A nanobody against glycerate 3-kinase, change by change

The starting design is a 126-residue nanobody that sits on a mostly helical surface of glycerate 3-kinase, using all three CDR loops and part of its framework. The structures and binding effects described here are inferred by computation rather than observed.

Target: MIDKNQIIKAQQEKIERVEKLQEELHKLSMLGLVTIKFLNLPDELKISMNSIHDVSHTIKDVLNGMSPKEAIEKNMAENEEEE

Starting nanobody: EVQLVESGGGLVQPGGSLRLSCAASGRNVNPDAMAWYRQAPGKGRELVAGISIFGVINYADSVKGRFTISRDNAKNTLYLQMNSLRPEDTAVYYCLAVQLDDYPSDNVDKDYNEYWGQGTLVTVSS

A model of the two together, with the target as the first chain:
Amino acid sequence: MIDKNQIIKAQQEKIERVEKLQEELHKLSMLGLVTIKFLNLPDELKISMNSIHDVSHTIKDVLNGMSPKEAIEKNMAENEEEE
Amino acid sequence: EVQLVESGGGLVQPGGSLRLSCAASGRNVNPDAMAWYRQAPGKGRELVAGISIFGVINYADSVKGRFTISRDNAKNTLYLQMNSLRPEDTAVYYCLAVQLDDYPSDNVDKDYNEYWGQGTLVTVSS
């Protein structure tokens, strides 16, 4: 049967994959913002890239111990408009 | 370090065609975006056409339908096919390559390198 050390290792590998995802999303958003700047792409594309950037920071905050609800409120609520 | 060398400029009559090339060379040549900019006498440098690593292309309104940007990844070369040239297209044409740092911080204004060629002169005149 699976012992506790095998379970701990499997969970650590899952965490490492999420850490890598966070890094890749951050890099993608920064790449997109630089590209928009130099190719004079529509400002609407900045919305998407900034959202990806905010998601990457939300994931980072959760990995560092913030609750998901707090992380979303901190990083994502700034994108909502008053209606 | 990336070095860009433009070629293909010259004197051409209105309605004529030219093809510009920009050869990229150096260490770790992996541009995230490349573009052609131009600068006419007494004016600022303006975008003509650009292409991103994702294949997104943008043209200045003044050249749409007349110019075609393309890229040959095997030769690390950017091209600009210029058709139906007008006197207003007279300028020095510069190649730009933009490459993001391997480990960018949160400062988008400082975490990339921009490389410019020396420019190639295009003169459209009778």

Numbering is sequential along each chain and follows no antibody scheme. CDR1 and CDR2 meet at the target's Leu31, while CDR3 covers its Met30, Val34 and Phe38. Around this hydrophobic strip, the binder's Asp106 hydrogen-bonds to target His26, His53 and His57, and the binder's Asp109 forms a salt bridge with target Lys37. From the framework, Tyr37 hydrogen-bonds to the backbone of target Phe38. All changes are made in the binder.

1. The first mutant has tryptophan in place of Val108, a CDR3 residue lying against target Met30, Leu33 and Val34. It is expected to bind on par with the starting design, which remains the running best. The tryptophan keeps only the contact with target Leu33, so the larger ring seems to be tolerated without adding useful packing.

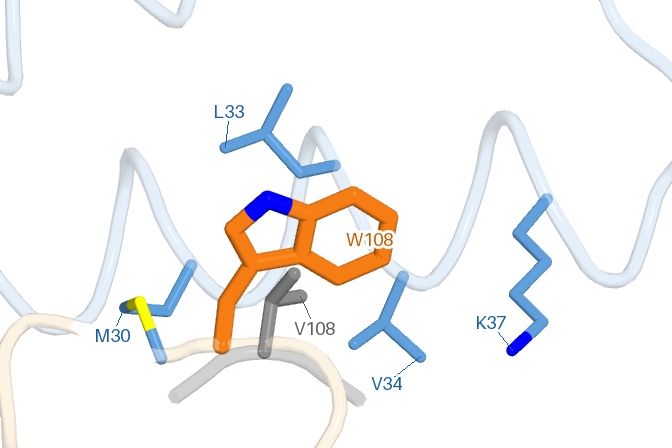
Tryptophan (orange) in place of Val108 (gray), with target Met30, Leu33, Val34 and Lys37 in blue. Here and below, any dashes link polar atoms that lie close in one sampled model; some don't hold up in repeat predictions, and the text doesn't count them.

2. This mutant has methionine in place of Gly50 in CDR2 and glutamate in place of Asp102 in CDR3. The old residues graze target Leu39 and Lys27, respectively. The result is predicted to be a far looser binder than the running best. No reliable pose emerges, so there are no new contacts to read. Crowding at position 50 is plausible, but the two changes cannot be separated.

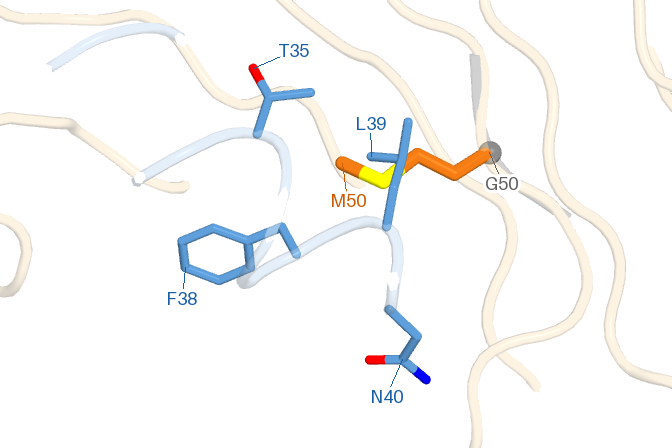
Methionine in place of Gly50, laid onto the earlier design's pose, with target Thr35, Phe38, Leu39 and Asn40.

3. Next comes glycine in place of Val98, which rests on target Val34 and Phe38 from CDR3. The change is expected to hinder binding relative to the running best. Glycine hardly reaches target Phe38, and although the binder's Ala33 now meets that residue, Tyr37 loses its hydrogen bond to it. The valine probably fills space that keeps this part of the interface seated.

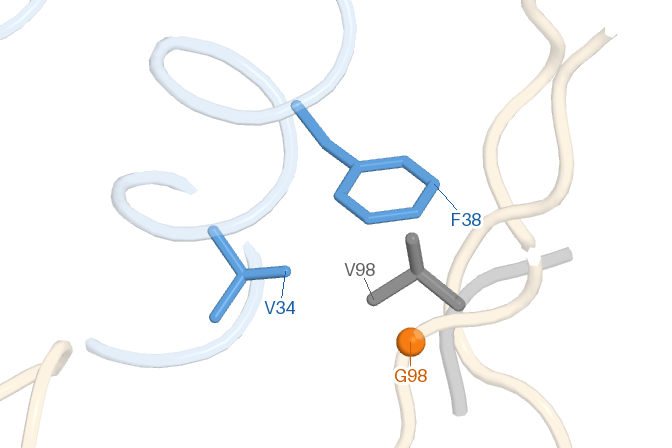
Glycine in place of Val98, with target Val34 and Phe38.

4. Here CDR2 takes leucine in place of Gly50 and isoleucine in place of Phe54. The glycine skims target Leu39, and the phenylalanine lies on target Leu28 and Leu31. The modelled hold on the target is far weaker than that of the running best. With no trustworthy pose, the cause could be added bulk at position 50, loss of the aromatic ring, or both.

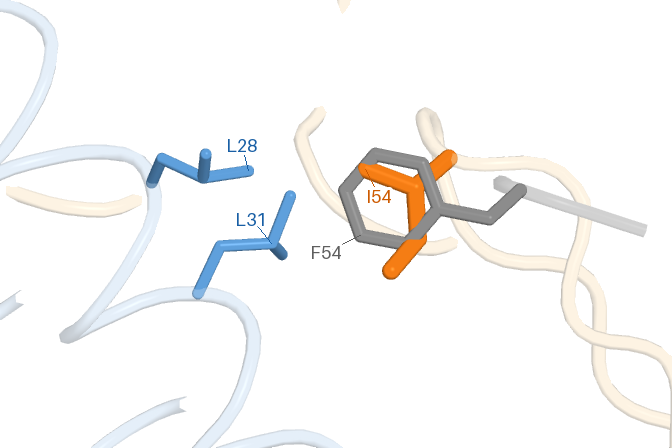
Isoleucine in place of Phe54, with target Leu28 and Leu31.

5. At the base of CDR3, this mutant has tryptophan in place of Leu96, which contacts target Phe38. It is predicted to show weaker binding than the running best. The indole reaches both Phe38 and Leu39 of the target, but the binder's Val98 comes off target Phe38, and Tyr112 in the same loop loses its hydrogen bond to target Lys37. The ring appears to make room at its neighbours' expense.

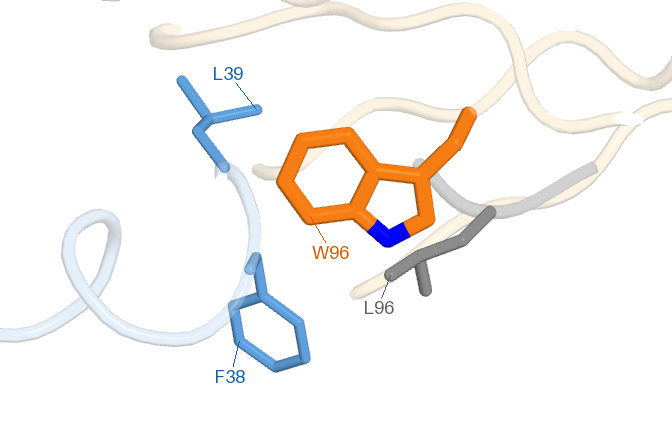
Tryptophan in place of Leu96, with target Phe38 and Leu39.

6. Two changes come together, isoleucine in place of Ala33 in CDR1 and tyrosine in place of Phe54. The alanine only brushes target Thr35 and Leu39, while the phenylalanine covers target Leu28 and Leu31. This mutant is predicted to be a tighter binder and becomes the running best. Ile33 presses against target Val34 and Thr35, Tyr54 retains target Leu31, and the binder's Val56 picks up target Thr35. A branched hydrophobic side chain plausibly fills a gap left by alanine, though neither change can be credited alone.

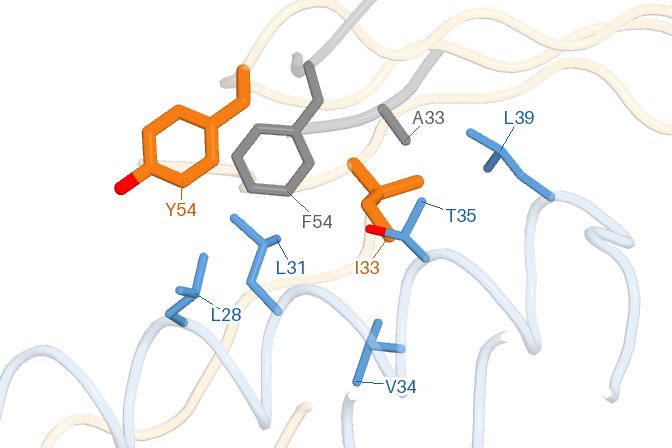
Isoleucine in place of Ala33 and tyrosine in place of Phe54, with target Leu28, Leu31, Val34, Thr35 and Leu39.

7. This mutant pairs leucine in place of Ile53 in CDR2 with glycine in place of Asn107 in CDR3. The old residues make glancing contact with target Leu31 and His53, respectively. The pair is computed to be neutral for binding, and the running best stands. Leu53 finds no steady partner, Gly107 grazes target Lys60, and the binder's Ile33 gains target Leu39. Both changed positions look peripheral in this design.

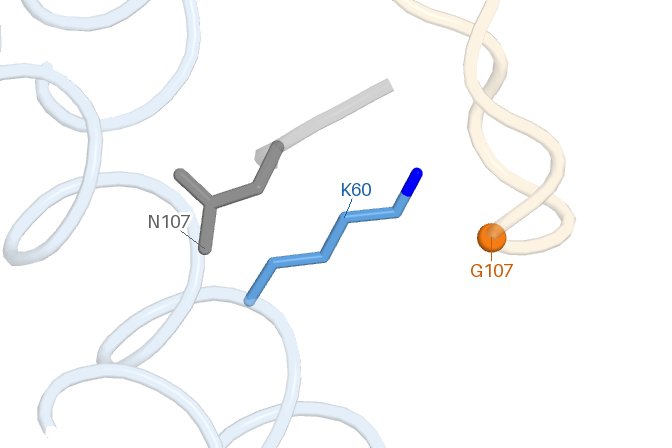
Glycine in place of Asn107, with the old binder laid onto the new pose and target Lys60 drawn.

8. Now CDR2 has glycine in place of Asn58, which hydrogen-bonds to the backbone of target Leu39 and leans on target Leu41. The predicted hold is essentially unchanged, so the running best stays. Glycine keeps only a trace of contact with either residue, and the binder's Val98 slips off target Val34. The contacts do not explain why these losses cost so little.

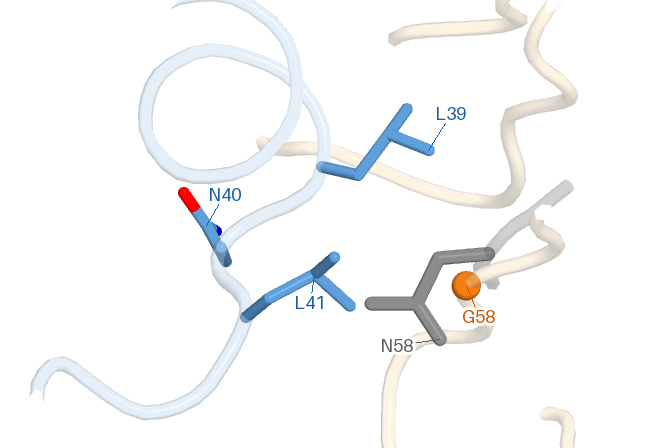
Glycine in place of Asn58, with target Leu39, Asn40 and Leu41.

9. Also in CDR2, this mutant has methionine in place of Ser52, which just reaches target Thr35 and Leu39. It is expected to show stronger binding than the running best, and it is carried forward. Met52 lies across target Leu31 and Thr35. The binder's Ile33 gains target Leu39 and its Pro104 gains target Met30, while its Val56 and Val98 lose target Thr35 and Val34, respectively. A long, flexible, nonpolar side chain probably buries more of the helix than serine can.

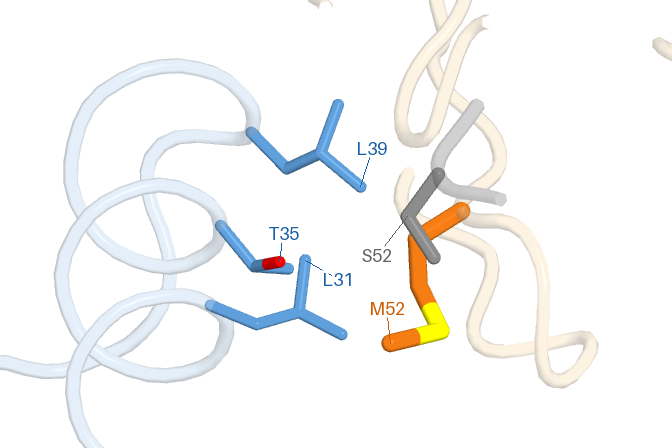
Methionine in place of Ser52, with target Leu31, Thr35 and Leu39.

10. The next change is alanine in place of Asp111, a CDR3 residue that sits against target Met30 in the running best. The result is modelled as a tighter binder and takes over as the running best. Alanine scarcely touches that methionine, while the binder's Ile33 adds target Leu31. The likely benefit is removal of a carboxylate from a nonpolar surface, where it would shed water without finding a compensating partner.

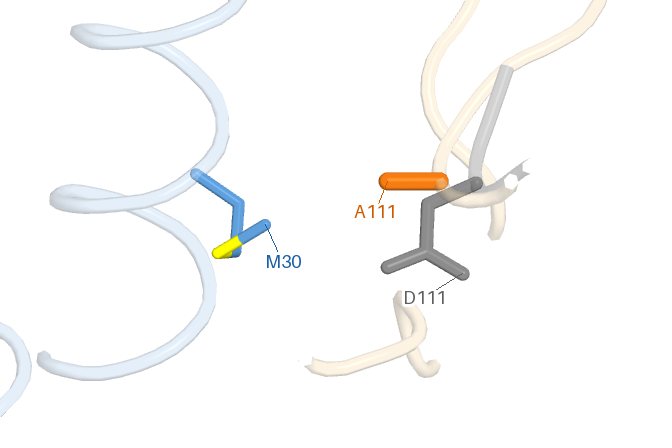
Alanine in place of Asp111, with target Met30.

11. This mutant has phenylalanine in place of Gly50, which lightly touches target Leu39. The change is predicted to hinder binding severely compared with the running best. The ring does settle on that leucine, but the binder's Ile33 loses target Val34 and Leu39, and its Asp32 loses target Leu31. Bulk here seems to displace CDR1, which would also fit the earlier double mutants with methionine or leucine at this position.

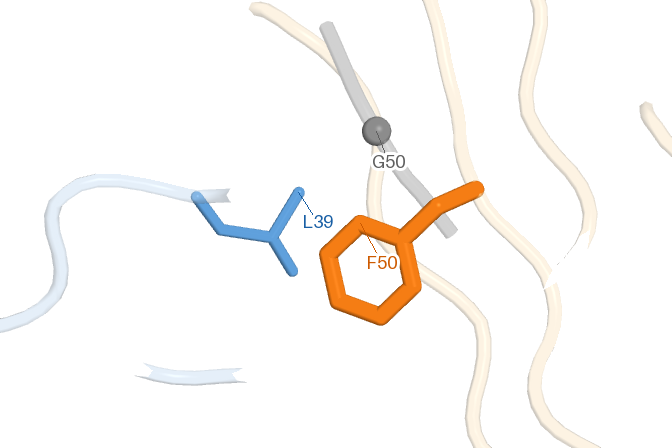
Phenylalanine in place of Gly50, with target Leu39.

12. Here the change is valine in place of Leu96, which lies against target Phe38. The computed hold is about the same, and the running best keeps its leucine. Valine makes no lasting contact with the target. Taken with the tryptophan mutant, this suggests that the position tolerates a little empty space better than extra bulk.

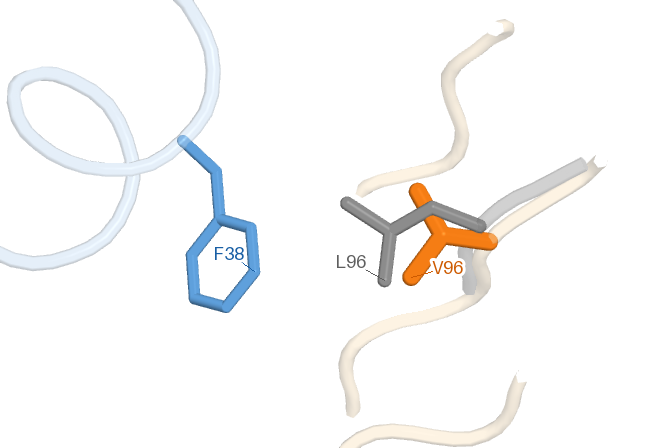
Valine in place of Leu96, with target Phe38.

13. This mutant combines valine in place of Ala35 in CDR1 with isoleucine in place of Leu100 in CDR3. The alanine brushes target Leu39, and the leucine spans target Lys27, Met30, Leu31 and Val34. Binding is predicted to match that of the running best, which is retained. Val35 makes only light contact, Ile100 keeps all but target Met30, and the binder's Asp102 gains a salt bridge to target Lys27. That gain may be offset, since the binder's Tyr37 and Glu114 lose their interactions with target Phe38 and its Ile33 leaves target Leu39.

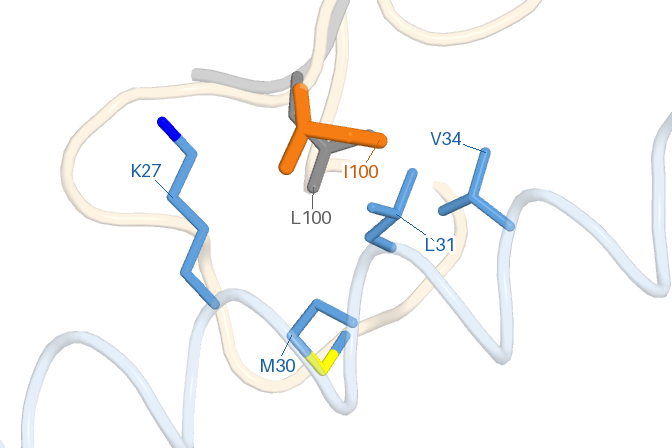
Isoleucine in place of Leu100, with target Lys27, Met30, Leu31 and Val34.

14. Valine in place of Leu96 returns, now with proline in place of Asp102. The leucine contacts target Phe38, and the aspartate skims target Lys27. The mutant is expected to be about as tight a binder as the running best and is not carried forward. Val96 again has no steady partner, Pro102 still skims the lysine, and the binder's Leu100 loses target Val34. The charge at position 102 appears dispensable.

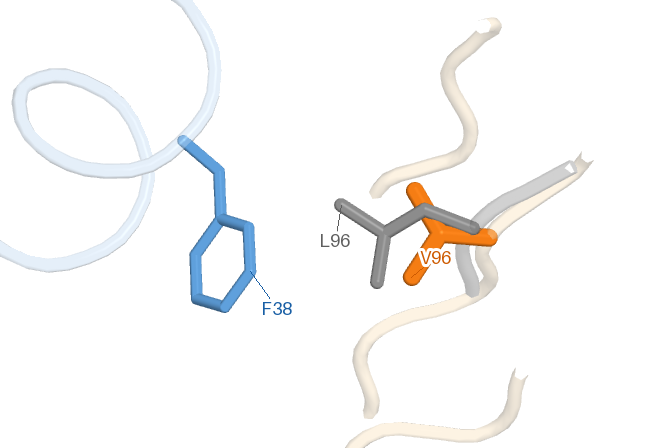
Valine in place of Leu96 in the double mutant, with target Phe38.

15. In CDR1, this mutant has glutamate in place of Ile33, which by now contacts target Leu31, Val34, Thr35 and Leu39. The change is computed to hinder binding greatly relative to the running best. Glutamate keeps only target Thr35, to which it hydrogen-bonds, and the binder's Leu100 comes off target Val34. The hydrogen bond probably cannot repay the lost packing and the cost of putting a charge among hydrophobic side chains.

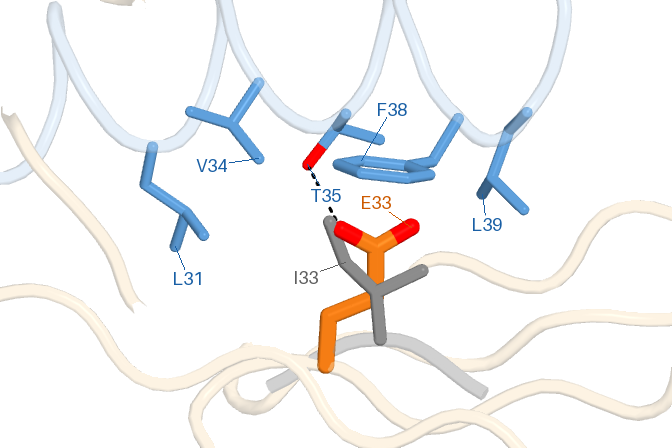
Glutamate in place of Ile33, with target Leu31, Val34, Thr35, Phe38 and Leu39.

16. Here we have valine in place of Tyr54 and asparagine in place of Leu100. Both old residues lie on target Leu31, and the leucine also covers target Lys27, Met30 and Val34. The predicted hold is far weaker than that of the running best. Neither new residue keeps a steady contact. The binder's Ile33 loses target Leu31 and its Pro104 loses target Lys27 and Met30, although its Tyr112 picks up that methionine. Loss of hydrophobic cover is the likely cause, but each change's share is unknown.

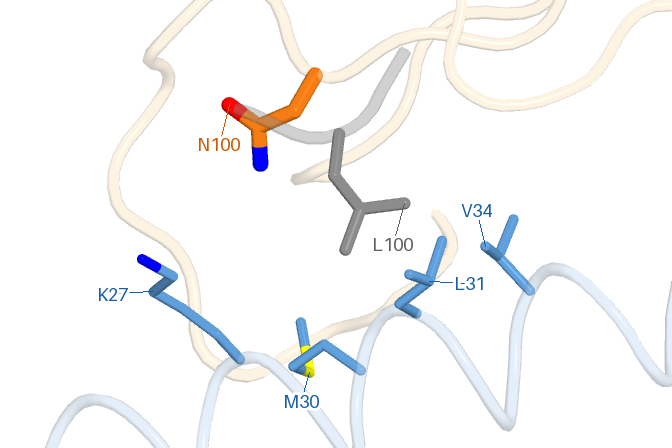
Asparagine in place of Leu100, with target Lys27, Met30, Leu31 and Val34.

17. This mutant has glycine in place of Ser105, a CDR3 residue that grazes target His26 and Met30. It is expected to bind on par with the running best, which stays as it is. Glycine makes the same faint contacts, so the serine hydroxyl seems to contribute little.

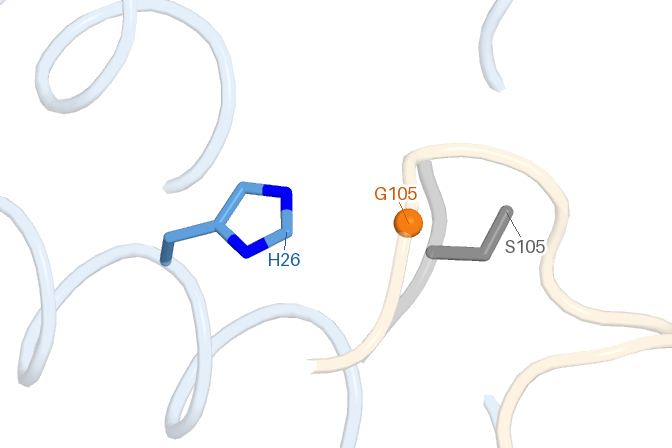
Glycine in place of Ser105, with target His26.

The best design overall is mutant 10, with isoleucine in place of Ala33, methionine in place of Ser52, tyrosine in place of Phe54 and alanine in place of Asp111. It is predicted to bind far better than the starting design, and its interface is modelled with confidence.

Final nanobody: EVQLVESGGGLVQPGGSLRLSCAASGRNVNPDIMAWYRQAPGKGRELVAGIMIYGVINYADSVKGRFTISRDNAKNTLYLQMNSLRPEDTAVYYCLAVQLDDYPSDNVDKAYNEYWGQGTLVTVSS

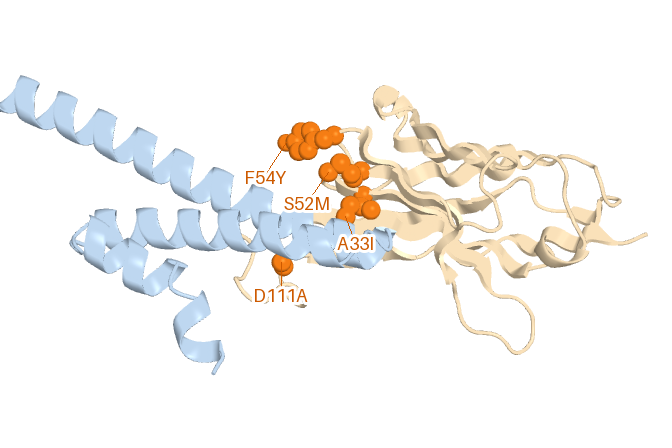
The whole final complex, with the target pale blue, the binder pale orange and the side chains that differ from the start as orange spheres.

For this target, the predictions favor well-fitted nonpolar cover over its surface from Met30 to Leu39. On the binder, that means a branched hydrophobic residue at 33, methionine at 52, valine rather than glycine at 98, and alanine rather than aspartate at 111. An aromatic ring at 54 and leucine or isoleucine at 100 also look suitable, though that evidence comes only from paired changes. The binder's Tyr37, Asp106, Asp109 and Tyr112 supply polar contacts in both the starting and final designs, but no mutant tests them directly. There appears to be some latitude at positions 53, 58, 102, 105, 107 and 108.

The predictions favor keeping glycine at 50 and a modest aliphatic side chain at 96, and avoiding an acidic residue at 33. Large rings at 50 and 96 and glutamate at 33 each make a new interaction of their own, yet each costs contacts elsewhere and lowers predicted binding.